User: Which surface does this minibinder cover on its target, a Brevibacillus protein of the protease complex subunit PrcB family?

Target: MVEMGTLSAEEKAFVNQAKMTTGIHRMGNLYVIARGAVPNPGYGIRIVKQEMSAEQLKVYVQLTSPEPGRMYPQVIAYPYVVGRAELAPYTTIQFIDVKTGKMLFQE

Starting binder: GRVDDPELDRAIRRFLERRGLARILSMFPDFNPDEADEAEVSRPERAKGPNRYRVTVTYRDKRGRTRRARLYLDQDSPDRFLLIFVPQ

Co-folded model of the target and the binder:
């Protein structure tokens, strides 16, 4: 959705801090979906699409797991993805796991 | 911690009332709309992040059990909130 190279210095600082904590983090119209600390770099996350209707924004997200049978360095990683949307018309934003149809971080 | 500002507490409660608690809870597939009047909202608490607040809602599921959900709100202006997390 949004490339790091297009962010301002303030936005980059926000993203670098926000990615460390599992959850949804927001600075104005910029949002960070952070998976938090994972045990190896084989874990990933991406935005599949954004749907806008009425006063609700739905953001569909794919979480990916390490490839079975592949070895990974035992290095903690912080998978994240950055999105941007004009949020002023919305009263609700949902982040939905595209595989399960459930809200992200439901547990 | 709890929101200590009475005007902020009232603003959050007003936002939730206008949005409609039953309408919000309809996003949970186990919510029993026939028992919507049993739903209760906690006092707001500060959550991690700037201008982010959390309320806990209790509601009745379709099997008659009481469930809990945490709702997160970002305040964009004194009278505007965005409901961001609708867990479960």

Reply: It covers the strand around target Thr92 and Ile93, the preceding loop, and nearby Ile24 and Arg26. The binder's third strand pairs with that edge through Leu83. All structures and binding effects here are predicted, not measured. Each round mutates the incumbent, the best binder so far, and is judged against it.

User: How do Ile84→Leu and Val86→Glu affect recognition of the target?

Reply: Predicted recognition suffers badly. Binder Ile84 rests against target Ile24, Ile93 and Phe95, while binder Val86 has no stable partner. The variant cannot be placed reliably, so neither mutation can be singled out.

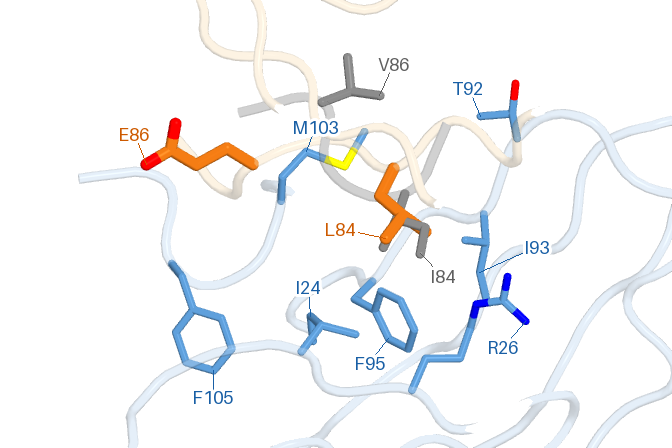
Ile84→Leu and Val86→Glu overlaid on the incumbent's pose near target Ile24, Ile93 and Phe95, with old side chains gray, new ones orange and target residues blue. The close-ups each come from a single predicted structure, whose polar contacts are dashed; only those that persist from model to model count as bonds in the text.

User: Do Leu82→Glu and Pro87→Tyr leave affinity intact?

Reply: No, predicted affinity drops sharply, with no dependable pose. Binder Pro87 only grazes target Gln106, but binder Leu82 nestles against target Arg26 and Tyr90 through Ile93, where burying a charge is probably costly.

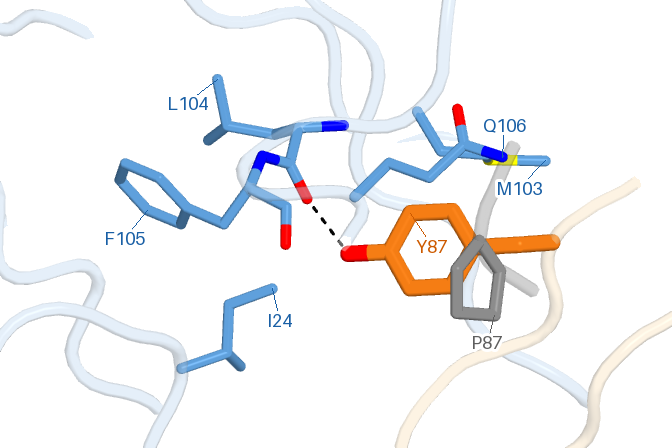
Pro87→Tyr near target Phe105 and Gln106.

User: Do Ser77→Gly and Val86→Glu make a weaker binder?

Reply: Yes, a much weaker one is predicted. Neither original loop residue holds the target steadily, and the variant's placement is uncertain, so contacts don't explain the loss.

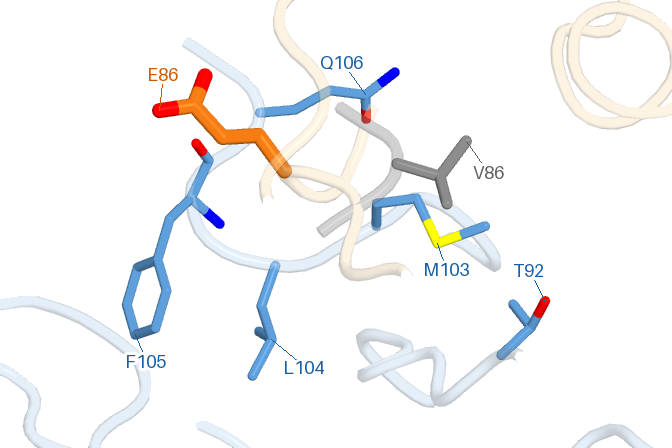
Val86→Glu overlaid near target Met103 and Phe105.

User: Do Arg80→Trp and Val86→Glu improve complementarity?

Reply: No, modelled binding worsens. Binder Arg80 hydrogen-bonds to the backbone of target Leu87, Ala88 and Tyr90, whereas tryptophan merely brushes that loop. The glutamate reaches target Met103, but the pose shifts and a strand-pairing bond to target Thr91 disappears.

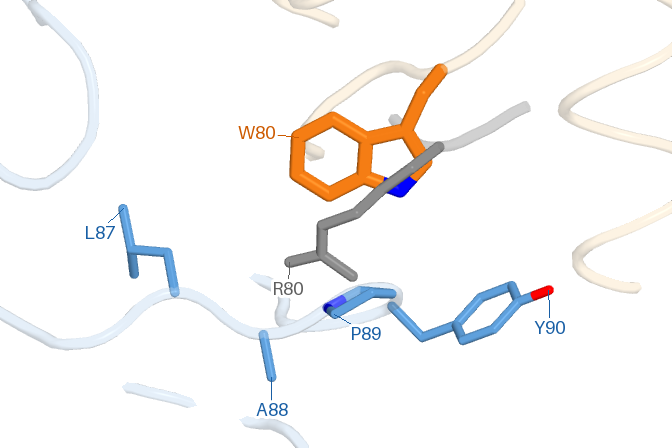
Arg80→Trp beside target Leu87 through Tyr90.

User: What do Asp74→Phe and Pro87→Gly do to recognition?

Reply: It is predicted to suffer greatly, and no reliable pose emerges. Phenylalanine cannot replace binder Asp74's salt bridge to target Arg26, and glycine may loosen the binder's tail.

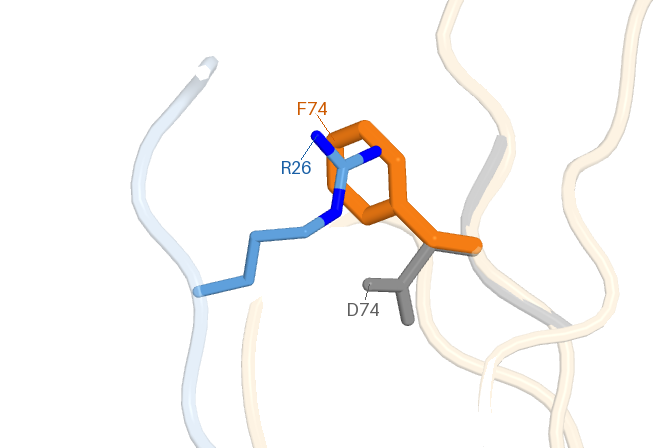
Asp74→Phe overlaid beside target Arg26.

User: Is affinity preserved with Arg19→Lys and Arg80→Trp?

Reply: Predicted affinity actually increases, making this the incumbent. Binder Arg19 hydrogen-bonds to target Thr91 and Thr92; lysine keeps the latter bond, reaches the backbone of target Tyr90 and forms a salt bridge with target Glu55. Binder Trp80 trades arginine's loop bonds for packing and backbone pairing with target Tyr90.

The strand also changes register: binder Leu82 now makes the backbone bonds to target Thr91 and Ile93, and binder Arg18 gains target Glu55 and Tyr90. Tryptophan also appears in the losing fourth round, so its value probably depends on its companions.

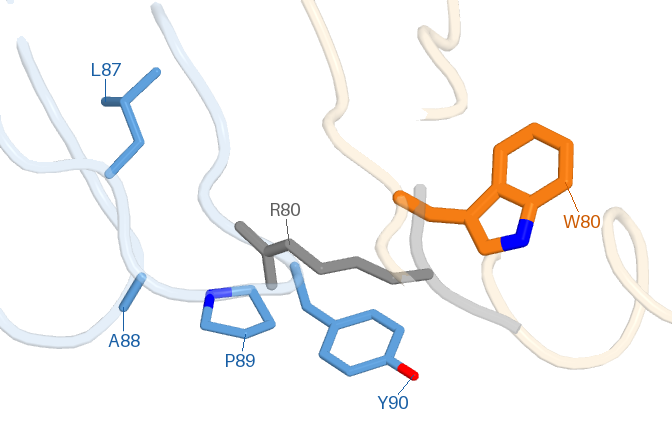
Arg80→Trp near target Pro89 and Tyr90.

User: Do Asp74→His and Val86→Phe weaken binding?

Reply: Yes, severely in the prediction, which finds no trustworthy pose. Histidine removes a negative charge facing target Arg26. Binder Val86 now sits against target Met103, Phe105 and Gln106, where an aromatic ring may be too bulky.

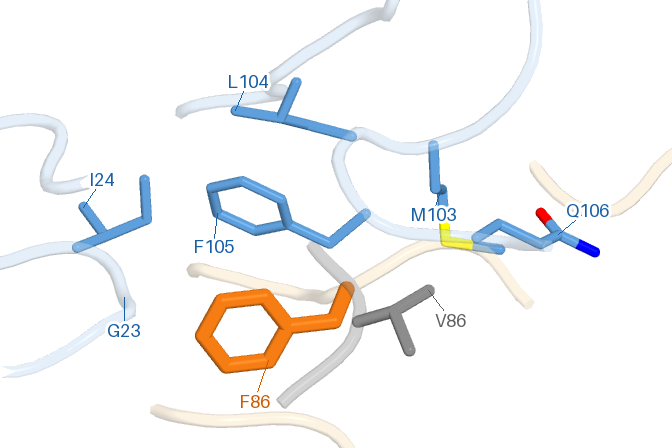
Val86→Phe overlaid near target Met103 through Gln106.

User: Do Met27→Ile, Phe28→Leu, Phe81→Leu and Leu82→Phe improve the fit?

Reply: No, computed binding is far worse. Binder Met27 and Leu82 touch target Thr92, binder Phe28 meets target Met103, and binder Phe81 lies between target Arg26 and the Leu87 loop. The variant has no convincing placement although every replacement is hydrophobic, suggesting that shape matters too.

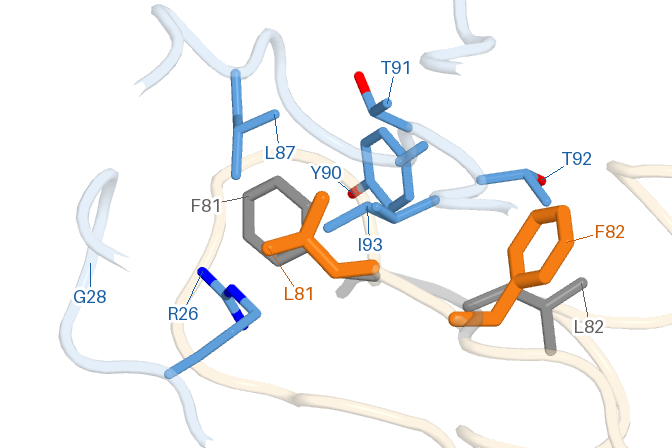
Leu82→Phe and Phe81→Leu overlaid near target Arg26, Leu87 and Thr92.

User: Could you explain how Leu73→Phe and Phe81→Tyr affect recognition?

Reply: Predicted recognition improves, and both carry forward. Binder Tyr81 keeps the ring against target Arg26, Leu87 and Pro89 and adds a hydrogen bond to that leucine's backbone, while giving up target Ala88 and Thr91. Binder position 73 has no lasting target contact either way, so any contribution is presumably indirect.

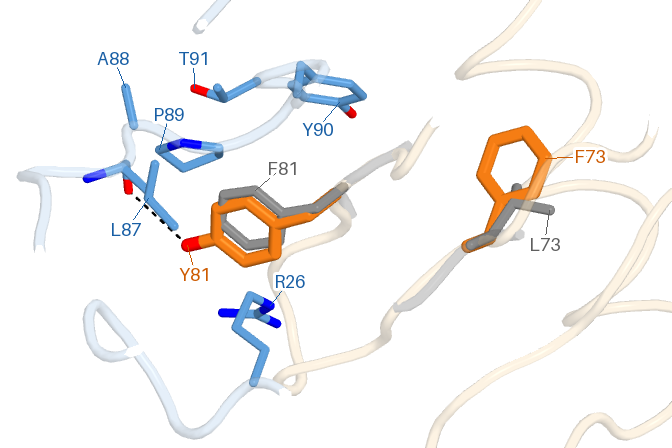
Phe81→Tyr and Leu73→Phe with target Arg26, Leu87 and Pro89.

User: Do Phe15→Tyr and Lys19→Arg leave affinity intact?

Reply: No, expected affinity falls steeply. The ring stays on target Tyr90 and adds hydrogen bonds to it and target Thr92. Arginine keeps the bridge to target Glu55 but drops lysine's bond to target Tyr90. Farther along, binder Ile84 and Phe85 lose their hold on target Phe95, which may outweigh the local gains.

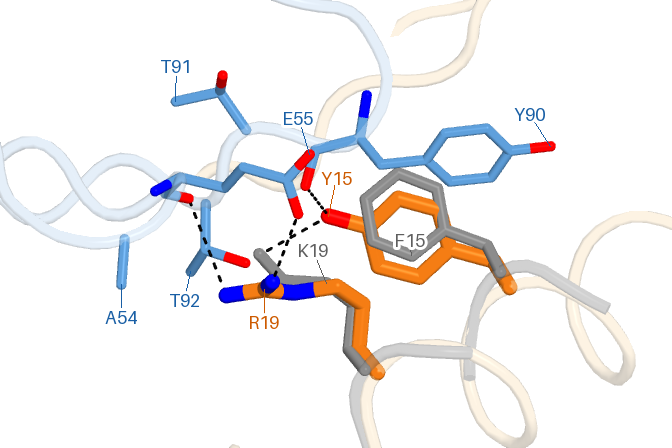
Lys19→Arg and Phe15→Tyr near target Glu55, Tyr90 and Thr92.

User: Do Asp74→Glu and Leu82→Asp make a weaker binder?

Reply: Yes, far weaker by prediction, with no settled pose. Glutamate lengthens the acid facing target Arg26, while aspartate puts a charge, and a poor strand former, where leucine covers target Thr92. Either could hurt.

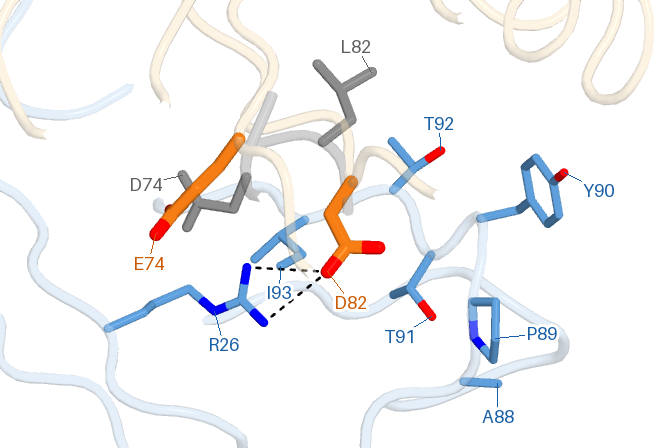
Leu82→Asp and Asp74→Glu near target Arg26 and Thr92.

User: Do Tyr81→Phe, Ile84→Leu, Val86→Glu and Gln88→Met improve complementarity?

Reply: Yes, modelled binding improves, and all four enter the incumbent. Binder Phe81 loses tyrosine's hydrogen bond but regains target Ala88. Binder Leu84 keeps backbone pairing with target Ile93, loses it with Phe95, and lies on Thr92 and Gln94. Binder Glu86 exchanges valine's contacts for packing against target Lys102 and a bond to Met103's backbone. Binder position 88 leaves target Phe105, while binder Phe85 gains it along with target Leu104.

No single mutation earns the credit. Binder Leu84 and Glu86 fare badly together in the first round, so the shifted strand may be what accommodates them.

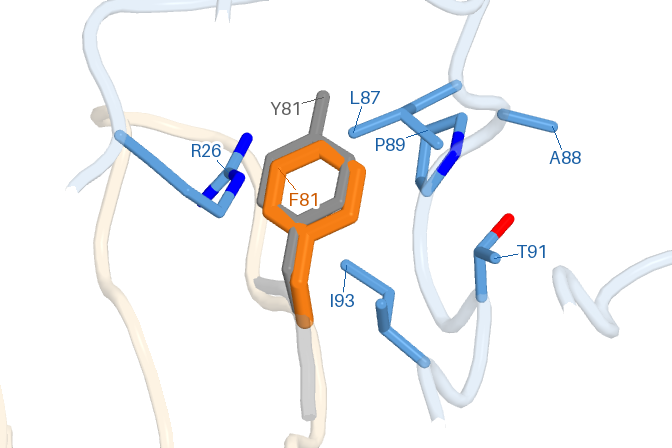
Tyr81→Phe near target Arg26 and Leu87 through Pro89.

User: How does recognition respond to Lys19→Gln, Phe73→Leu, Asp74→Glu and Asp76→Val?

Reply: It suffers heavily in the prediction. Glutamine loses the salt bridge to target Glu55, and valine loses one to target Arg26. Binder Glu74 keeps its bridge and position 73 still has no steady partner, so the two lost charge pairs are plausible causes.

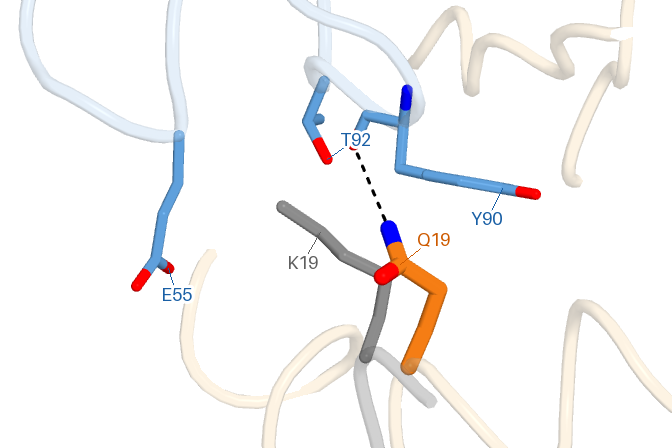
Lys19→Gln near target Glu55 and Tyr90.

User: Does affinity hold with Arg18→Lys and Phe81→Tyr?

Reply: No, computed affinity plunges, and the pose is unresolved. Binder Arg18 bridges to target Glu55 and lies against Tyr90, a double role that lysine, lacking the flat guanidinium group, may fill poorly. Binder Tyr81 suits an earlier incumbent, which points toward the lysine without isolating it.

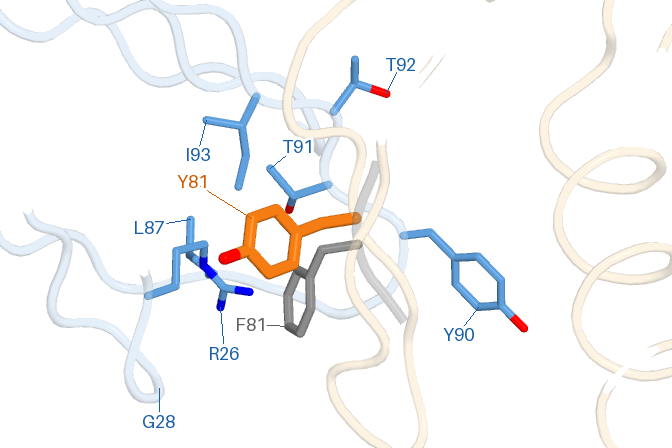
Phe81→Tyr overlaid near target Arg26 and Leu87.

User: Do Arg52→Tyr and Glu86→Lys weaken the binder?

Reply: Yes, predicted binding is much weaker. Tyrosine preserves the bond to target Ile24's backbone, but lysine leaves target Lys102 and Met103 and only skims Phe105 and Glu107. Repulsion between the two lysines may contribute.

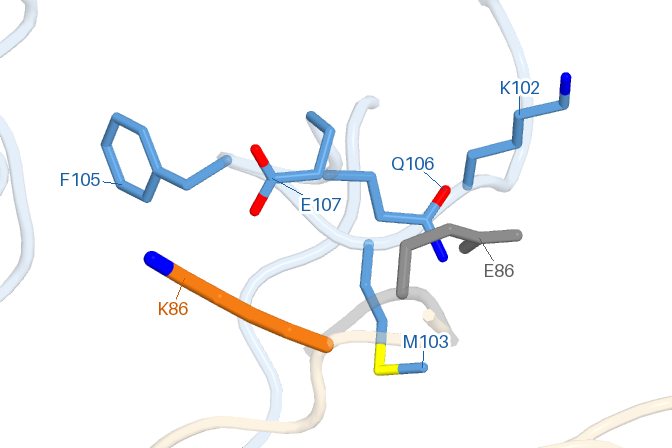
Glu86→Lys near target Lys102, Met103 and Glu107.

User: Do Phe28→Leu and Leu83→Tyr give a better fit?

Reply: No, modelled binding worsens greatly, leaving no credible pose. Binder Leu83 sits on target Ile24 and Ile93, a hydrophobic patch that may not accept a larger, hydroxyl-bearing ring. Shrinking binder Phe28 could also cost contact with target Met103.

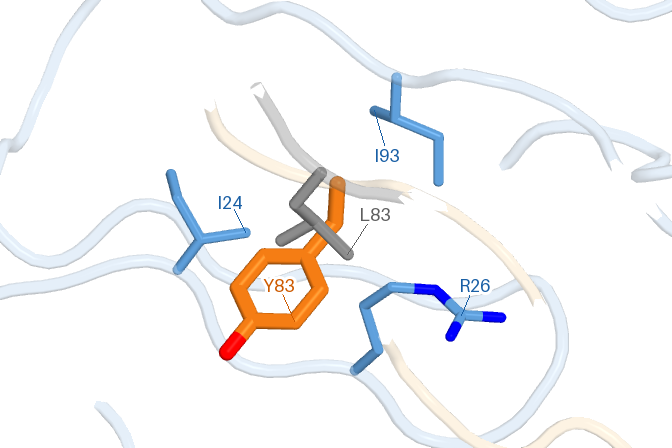
Leu83→Tyr overlaid near target Ile24 and Ile93.

User: What effect do Arg52→Asp and Glu86→Val have on recognition?

Reply: Predicted recognition deteriorates sharply. Aspartate loses the bond to target Ile24, and valine meets target Gln106 and Glu107 instead of Lys102 and Met103. The binder shifts, losing its Asp74 bridge to target Arg26 and a backbone bond to target Thr91.

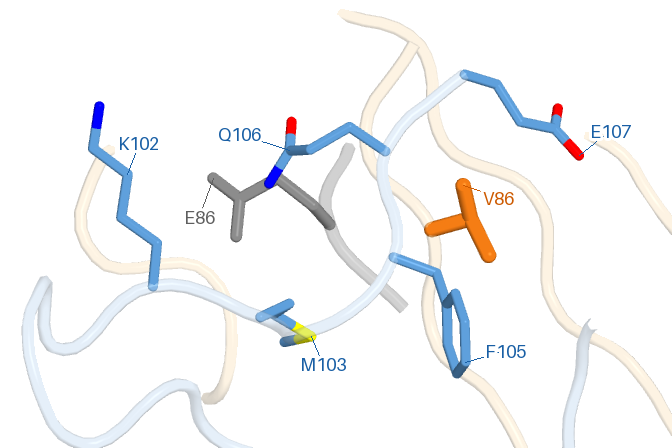
Glu86→Val near target Lys102, Gln106 and Glu107.

User: Do Arg70→Tyr and Leu84→His leave affinity intact?

Reply: No, expected affinity drops a long way. Binder Arg70 has only a glancing contact with target Glu107 to lose. Histidine seems the likelier cause, since it gives up leucine's packing on target Thr92 and Gln94 and the backbone pairing with Ile93.

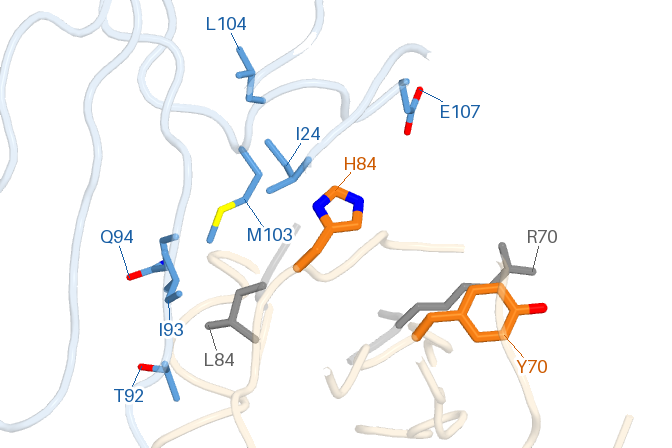
Leu84→His and Arg70→Tyr with target Thr92 through Gln94 and Glu107.

User: Do Glu86→Val and Met88→Gln make a weaker binder?

Reply: Yes, weaker in the prediction. Valine touches target Met103 but loses the bond to its backbone and the contact with target Lys102. Glutamine loses methionine's faint touch on target Gln106. This fits a preference for glutamate in this pose, without proving it.

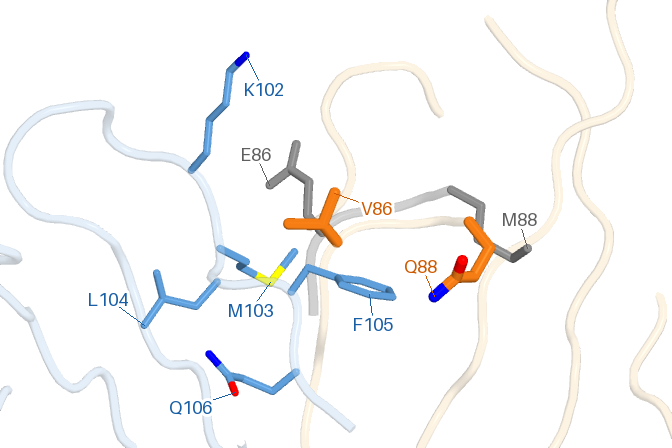
Glu86→Val and Met88→Gln near target Lys102, Met103 and Gln106.

User: Which design comes out best overall?

Reply: The incumbent from round twelve, predicted to bind far better than the start. It carries Arg19→Lys, Leu73→Phe, Arg80→Trp, Ile84→Leu, Val86→Glu and Gln88→Met.

Its sequence: GRVDDPELDRAIRRFLERKGLARILSMFPDFNPDEADEAEVSRPERAKGPNRYRVTVTYRDKRGRTRRARLYFDQDSPDWFLLLFEPM

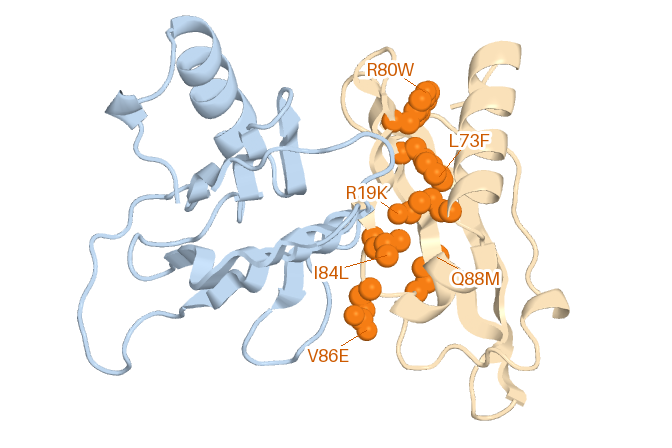
The whole final complex, with the target pale blue, the binder pale orange and side chains that differ from the start as orange spheres.

User: What does this target want from a binder?

Reply: The predictions favor a strand whose backbone, at binder Trp80, Leu82 and Leu84, pairs with target Tyr90, Thr91 and Ile93. Hydrophobic side chains fill in around it: an aromatic ring at binder 81 by the target's Leu87 loop, leucine at binder 83 on target Ile24 and Ile93, and binder Phe85 against target Leu104 and Phe105.

Around that core, they favor complementary charges: binder Asp74 and Asp76 for target Arg26, binder Arg18 and Lys19 for target Glu55, and, in this register, binder Glu86 beside target Lys102. They disfavor acids at binder 82, polar rings at 83 or 84, and removal of the salt bridges. Because the mutations all come in groups, each preference is an inference that may depend on the pose.